Researcher: The target is a HipA N-terminal subdomain 1 domain-containing protein: MKNIFRTADVYVYNNFAGKLSETDEGYSFSYDKTYIKASNHPVSLTLPIREEPYKSKTLFSFFDGLIPEGWLLDIVSRNWKIDPKDRFALLLVACKDPIGNVSIREEKI

The starting binder is a nanobody, numbered sequentially along its chain: QVQLVESGGGLVQAEGSLRLSCLVSGDIPYVLSIGWYRQAPGKQREFVARIGLFGDIEYADSVRGRFTISKDNSKKTLYLQMGSLQPEDTAVYYCRLLSSLTYWGQGTQVTVSS

Modelled complex:
Amino acid sequence: MKNIFRTADVYVYNNFAGKLSETDEGYSFSYDKTYIKASNHPVSLTLPIREEPYKSKTLFSFFDGLIPEGWLLDIVSRNWKIDPKDRFALLLVACKDPIGNVSIREEKI
Amino acid sequence: QVQLVESGGGLVQAEGSLRLSCLVSGDIPYVLSIGWYRQAPGKQREFVARIGLFGDIEYADSVRGRFTISKDNSKKTLYLQMGSLQPEDTAVYYCRLLSSLTYWGQGTQVTVSS
Repeated sequence: MKNIFRTADVYVYNNFAGKLSETDEGYSFSYDKTYIKASNHPVSLTLPIREEPYKSKTLFSFFDGLIPEGWLLDIVSRNWKIDPKDRFALLLVACKDPIGNVSIREEKI
Repeated sequence: QVQLVESGGGLVQAEGSLRLSCLVSGDIPYVLSIGWYRQAPGKQREFVARIGLFGDIEYADSVRGRFTISKDNSKKTLYLQMGSLQPEDTAVYYCRLLSSLTYWGQGTQVTVSS
């Protein structure tokens, strides 16, 4: 079993869609079983709904694309002293409020 | 080395009150959130309350209105004021800090007798 460093809850239209985890092997994203059964929208066309987890060595492009760039990134990293390379932390800070129909929230469980 | 040390747990009668403390020490690059989780025997660890990066506070539905989370940054201490305690609140209460990693304290036992 890989070590999990941090986990976030992913919401689509304010419905819990799944979990995004940072691990020692990279990142993992898993849809929630209830979300799968409800015929909901996928978080992204690049992450179609399925039961098996997605795995990647780097943050999935859809989630990484939600993080602001340029001067907005500079403001966030300076104000909160977050390394711009810490994409997980930046995602949680920048996407707590929905970007389109997706929001990223700190894990509750 | 980041350390979280909980205190203030104990035995209390139903409808009683306790205040938990969590002392944070060590070199912390940033704090995304700090909060409390609990685990009753034979159950999964569950969220209780947290304070986010922007000072926003969130409570589990089961404790809303009875528990109050707060912090004192000068003392590097997180608090959980627990009121109207019931036997189902019996659990080990853990302090949790989300930073570049997830950090957990050792836990403090809270036992609520009927």

How does it sit?

Modeller: All structures and binding effects here are computed and would need experimental confirmation. CDR1 and CDR2 cover a hydrophobic target patch of Trp80, Ile82, Ala89 and Val93. The binder's Ser33, Arg50 and Arg96 converge on the target's strand residue Glu106, while CDR3 follows the N-terminal loop at Phe5 and Arg6. Each mutant builds on the incumbent, the best design so far.

Researcher: In the model, does Y30R with L98I tighten or loosen the complex?

Modeller: It loosens it greatly, leaving no reliable pose. Tyr30 in CDR1 hydrogen-bonded to target Arg6 and Asp86, and Leu98 in CDR3 lay against Arg6 and Glu106. Arginine might repel Arg6, but either substitution could be responsible.

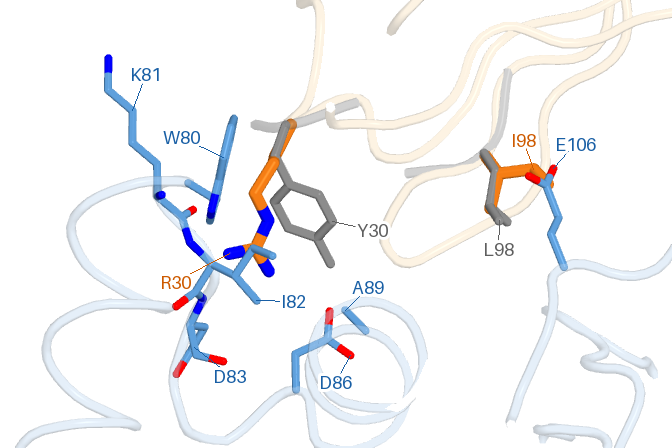
Y30R and L98I overlaid on the earlier pose near target Asp86 and Glu106, with old side chains gray, new ones orange and target residues blue. In every panel, a dashed line is a polar contact in that particular model; the text goes by what most predictions agree on, which may be fewer bonds.

Researcher: Suppose R50Q and F54I were present. Would predicted binding be poorer?

Modeller: Yes, far poorer, with no dependable placement. These CDR2 substitutions remove both a salt bridge to target Glu106 and an aromatic ring against Trp80, so their effects cannot be separated.

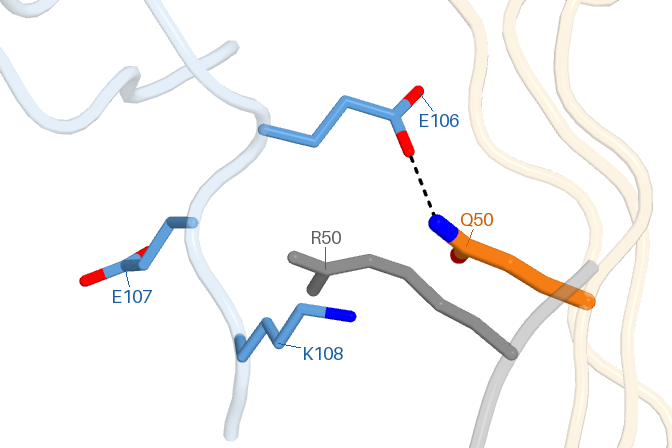
R50Q beside target Glu106, Glu107 and Lys108.

Researcher: Is F54L with S100K a predicted improvement?

Modeller: No, a large step backward, and the pose is uncertain. Phe54's ring goes again, while CDR3 gains a positive charge where its backbone bonded to target Arg6. Either might hurt.

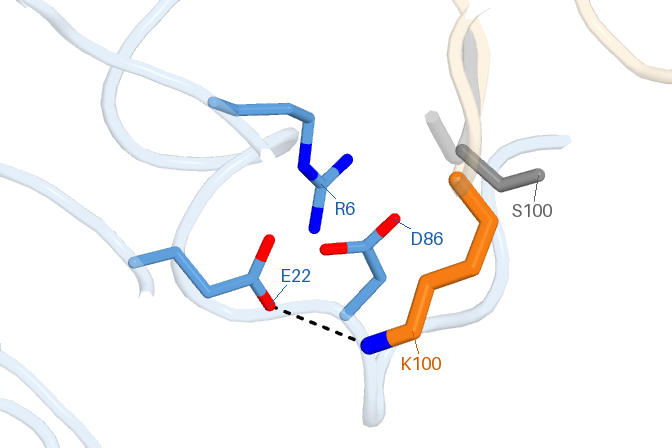
S100K near target Arg6, Glu22 and Asp86.

Researcher: Is S33N with R50K expected to bind more strongly?

Modeller: No, much more weakly, without a convincing pose. Ser33 in CDR1 and Arg50 both held target Glu106, so changing them together may disrupt a closely fitted polar network.

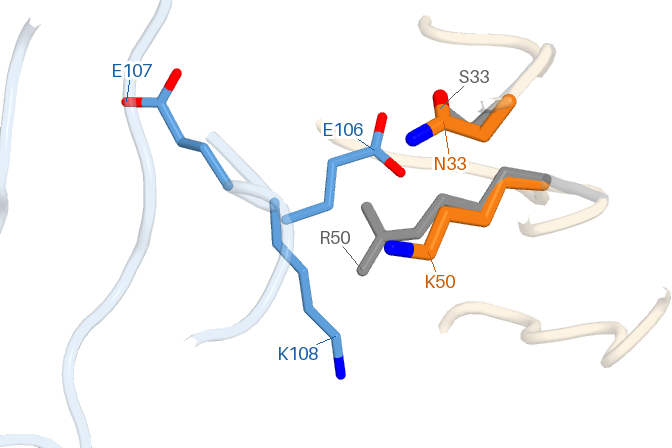
S33N and R50K overlaid on the earlier pose by target Glu106.

Researcher: Is modelled binding impaired by L53F?

Modeller: Not at all; it's enhanced. Leu53 in CDR2 touched target Trp80 and Val93. Phenylalanine keeps both and reaches Ile82, while neighbouring Phe54 gains Val93, suggesting a better fit to this hydrophobic patch. This mutant becomes the incumbent.

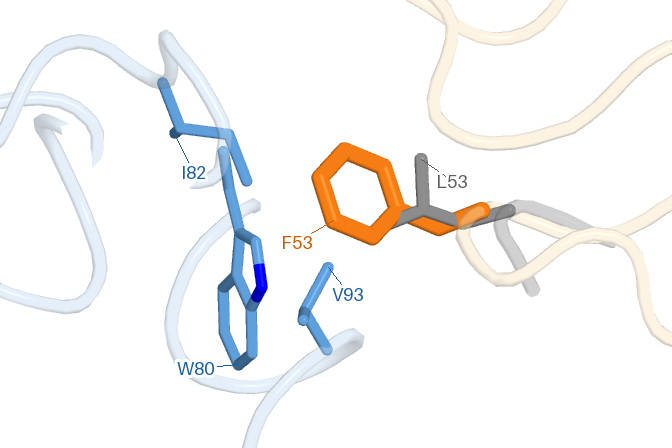
L53F against target Trp80, Ile82 and Val93.

Researcher: Does R50K alone weaken predicted binding?

Modeller: Yes, it does. Lysine keeps the salt bridge to target Glu106 but no longer touches Lys108, and framework Tyr37 loses its hydrogen bond to the target's Glu107 backbone. Charge alone seems insufficient; arginine's reach and broad guanidinium group may matter.

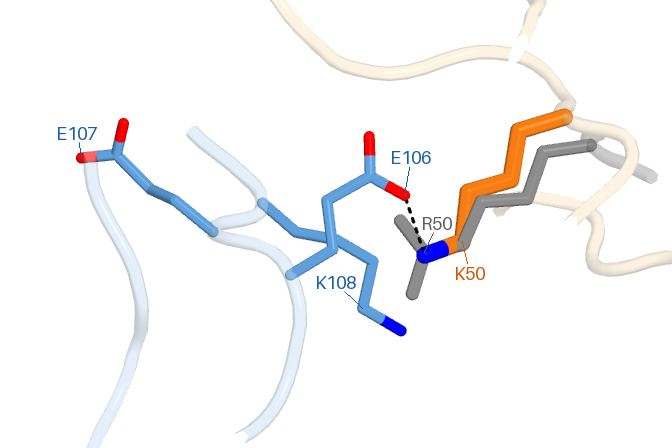
R50K beside target Glu106 and Lys108.

Researcher: Does R50N tighten or loosen the modelled complex?

Modeller: It loosens it. Short, neutral asparagine offers target Glu106 only a hydrogen bond, probably a poor replacement for the salt bridge, and Tyr37 again loses its bond.

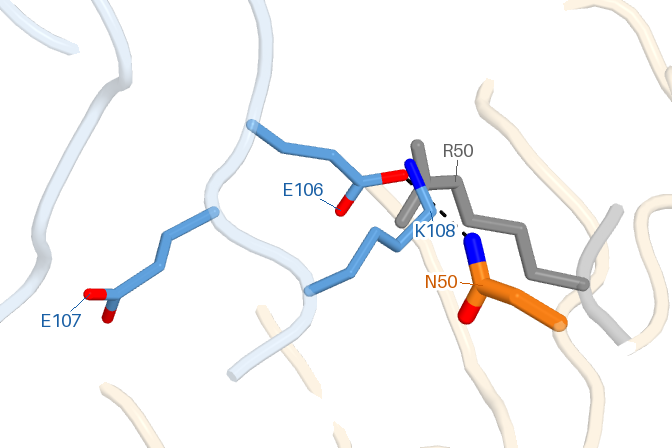
R50N facing target Glu106.

Researcher: With L32Y, would we expect a poorer binder?

Modeller: Yes, a much poorer one, with no trustworthy pose. Leu32 in CDR1 rested on the target's helical Ala89, where there may be too little room for tyrosine.

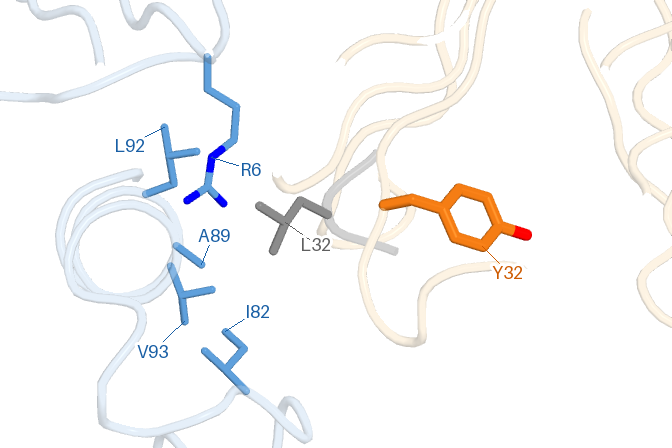
L32Y near target Ala89, Leu92 and Val93.

Researcher: Does F53L with L98I improve on the incumbent in the model?

Modeller: No, it's far worse and finds no reliable pose. Restoring Leu53 makes this the starting design plus L98I. Since the start did dock, isoleucine is implicated; its branching near the backbone may fit badly against target Arg6 and Glu106.

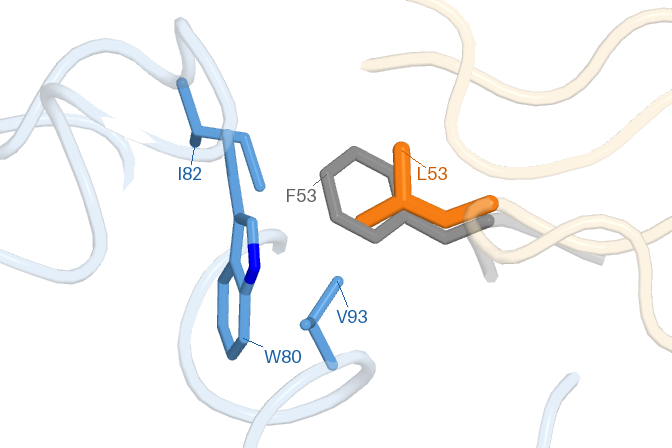
F53L overlaid on the earlier pose at target Trp80, Ile82 and Val93.

Researcher: Is R50K with F53Y a stronger predicted binder?

Modeller: No, weaker. Tyr53 keeps phenylalanine's contacts and adds a hydrogen bond to the target's Trp80 backbone, while Lys50 still pairs with Glu106. R50K was already unfavorable alone, so tyrosine's own effect is unclear.

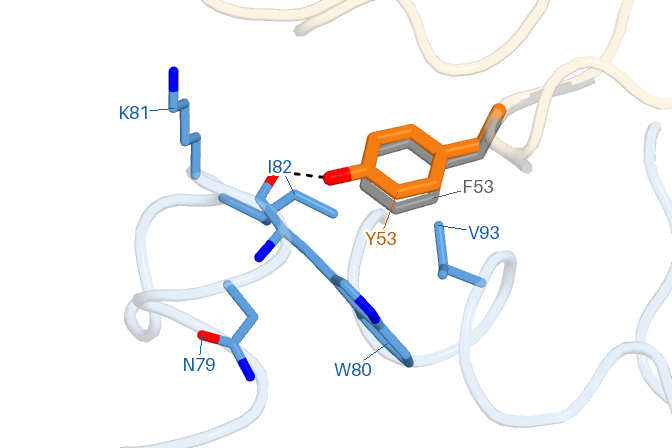
F53Y among target Trp80, Ile82 and Val93.

Researcher: Do L32F and F54V together impair computed binding?

Modeller: Yes, severely, and no clear pose emerges. Position 32 grows against target Ala89, while position 54 shrinks where it covered Trp80 and Val93. Crowding, lost packing or both could explain it.

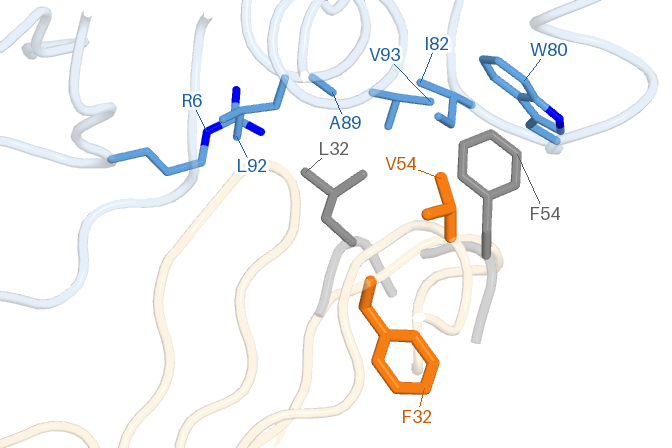
L32F and F54V overlaid on the earlier pose near target Trp80 and Ala89.

Researcher: Does I34Q with T102V weaken predicted binding?

Modeller: No, it strengthens it. Thr102 in CDR3 hydrogen-bonded to the target's Phe5 backbone. Valine instead nestles against Ile4 and Arg6 and pairs backbones with Ile4, while framework Trp104 gains target Lys2. A nonpolar side chain plausibly suits Ile4. Position 34 in CDR1 makes no lasting contact either way but could act indirectly, so neither substitution gets sole credit. Both join Phe53 in the incumbent.

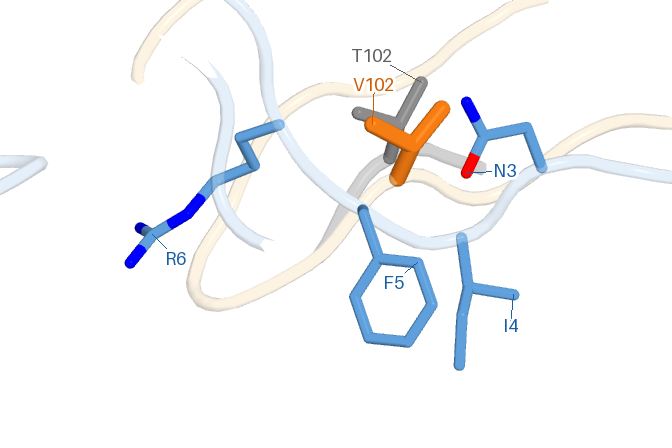
T102V along target Ile4, Phe5 and Arg6.

Researcher: In the model, does R96E tighten or loosen the complex?

Modeller: It loosens it drastically, leaving the pose unresolved. Arg96 in CDR3 formed a salt bridge with target Glu106, and glutamate presumably turns that attraction into repulsion.

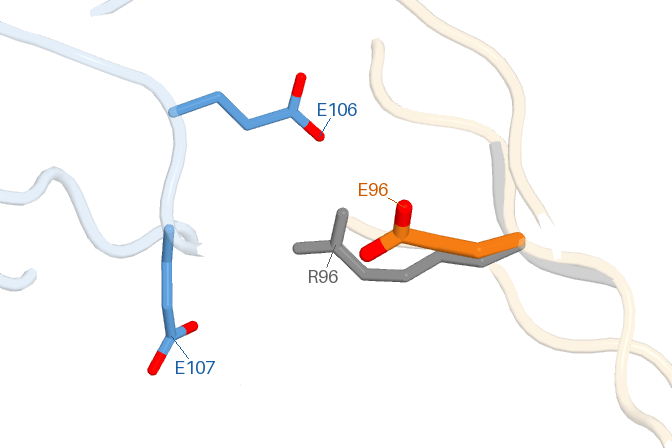
R96E overlaid on the earlier pose by target Glu106 and Glu107.

Researcher: Suppose S100N were present. Would predicted binding be poorer?

Modeller: No, about as good as before. Position 100 bonds to target Arg6 through its backbone, which asparagine does equally well. Other contacts shift without a clear net effect, and Ser100 stays.

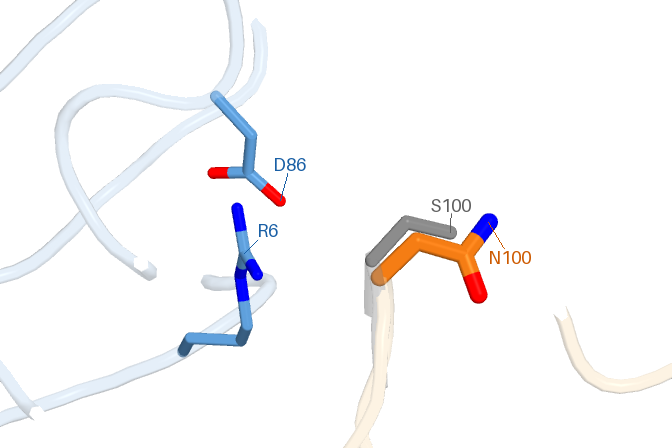
S100N near target Arg6 and Asp86.

Researcher: Is L32R a modelled improvement?

Modeller: No, a major step backward, with no credible pose. Arginine brings length and charge to the nonpolar spot at target Ala89. Like tyrosine, it may simply be too large.

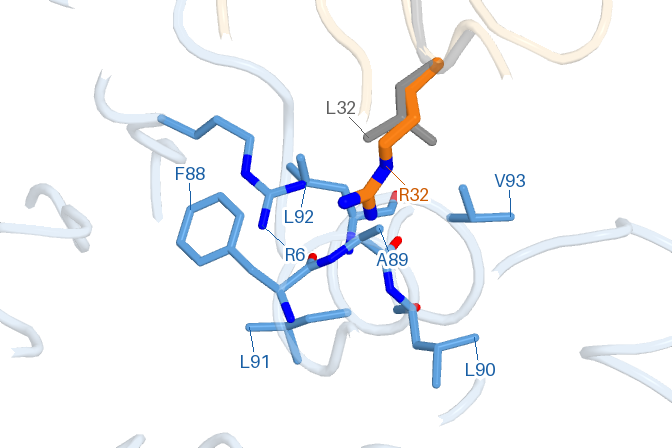
L32R near target Ala89, Leu92 and Val93.

Researcher: Is Y30N predicted to bind more strongly than the incumbent?

Modeller: No, more weakly. Tyr30 leaned on target Ile82 and Asp86 and hydrogen-bonded to Asp86. Asparagine only grazes Lys81 and Ile82, apparently too short to do either job.

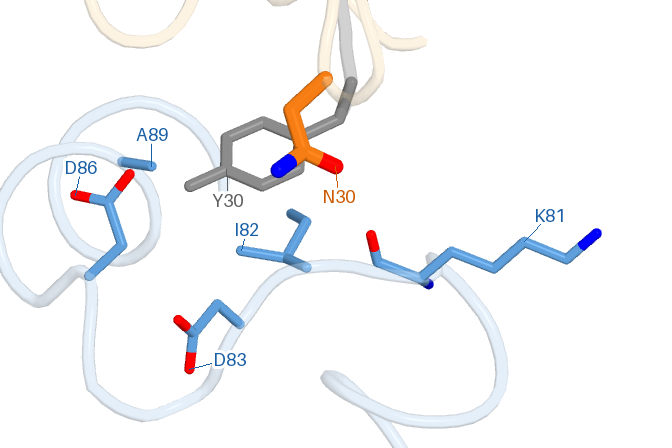
Y30N near target Lys81, Ile82 and Asp86.

Researcher: Is computed binding impaired by L98Y?

Modeller: Yes, impaired. Tyrosine keeps target Arg6 and Glu106, adds Leu92 and hydrogen-bonds to the Thr7 backbone. However, framework Tyr37 and Phe47 both lose target Lys108. The ring may nudge the binder out of position, though the contacts don't settle it.

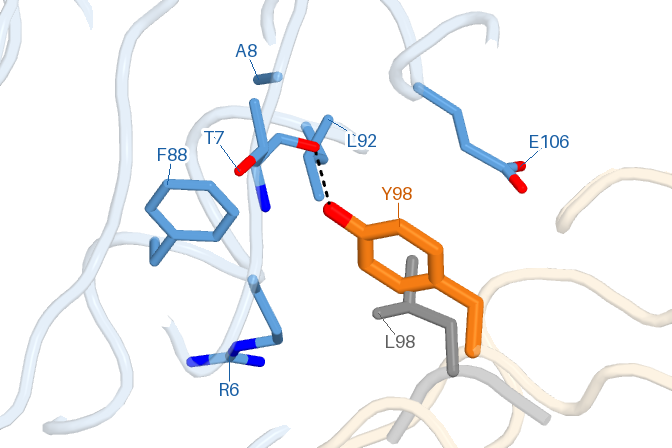
L98Y among target Arg6, Thr7, Leu92 and Glu106.

Researcher: Does F53I weaken modelled binding?

Modeller: No, it looks unaffected. Isoleucine retains target Trp80 and Val93 and gives up Ile82, which the binder's Leu32 picks up, perhaps compensating. A ring therefore seems optional here, though Phe53 stays.

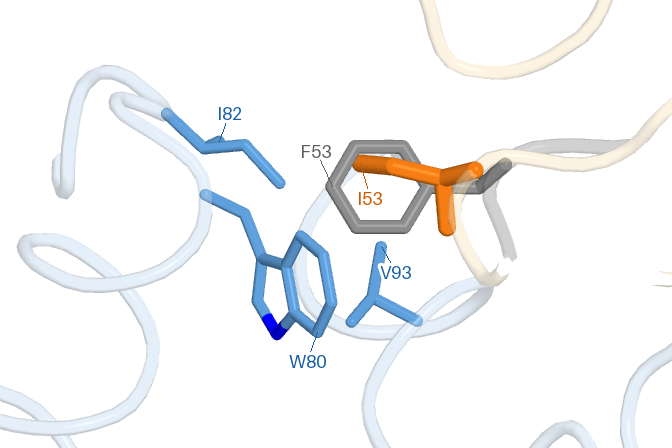
F53I against target Trp80, Ile82 and Val93.

Researcher: Does L101W with V102W tighten or loosen the predicted complex?

Modeller: It loosens it. In CDR3, Leu101 scarcely met the target, whereas Trp101 covers Asn3, Ile4 and Phe5. Trp102 keeps valine's contacts and adds Glu106. Yet the binder's Arg50 loses its hydrogen bonds to the target backbone at Glu106 and Glu107, so the combined bulk may disturb that anchor.

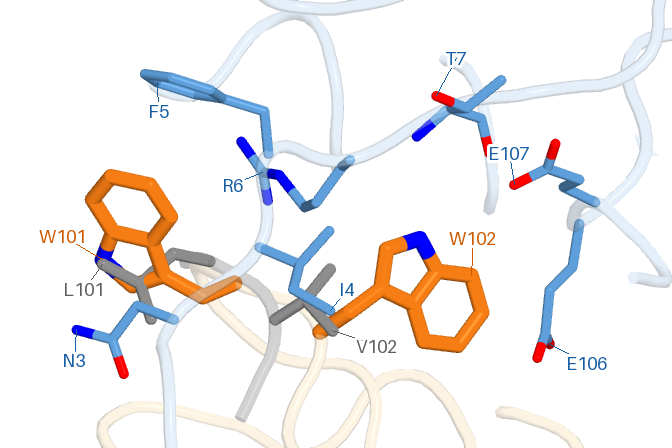
L101W and V102W near target Ile4, Phe5, Arg6 and Glu106.

Researcher: Which design comes out best?

Modeller: The one carrying I34Q, L53F and T102V. It is predicted to bind far better than the start, with moderate confidence in its interface: QVQLVESGGGLVQAEGSLRLSCLVSGDIPYVLSQGWYRQAPGKQREFVARIGFFGDIEYADSVRGRFTISKDNSKKTLYLQMGSLQPEDTAVYYCRLLSSLVYWGQGTQVTVSS

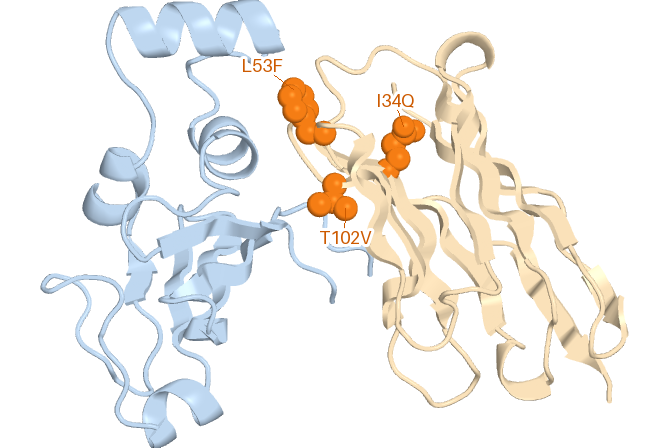
The final complex, with the target pale blue, the binder pale orange and side chains differing from the start as orange spheres.

Researcher: What does this target want from a binder?

Modeller: The predictions favor arginines at binder positions 50 and 96, with Ser33 alongside, around target Glu106. Over the target's Trp80, Ile82 and Val93, they favor hydrophobic packing: phenylalanine or isoleucine at 53, and probably phenylalanine at 54, though that was only changed in pairs. Tyr30 suits target Asp86, and Leu32 suits Ala89. Along the target's N-terminal loop, they favor Leu98, backbone hydrogen bonds from 99 and 100, and Val102, whose benefit was seen only together with Gln34.

They argue against reversing the charge at 96, replacing Arg50 even with lysine, enlarging 32, shortening 30, putting isoleucine or tyrosine at 98, or placing tryptophans at both 101 and 102. Extra contacts seem to help only when the existing fit survives.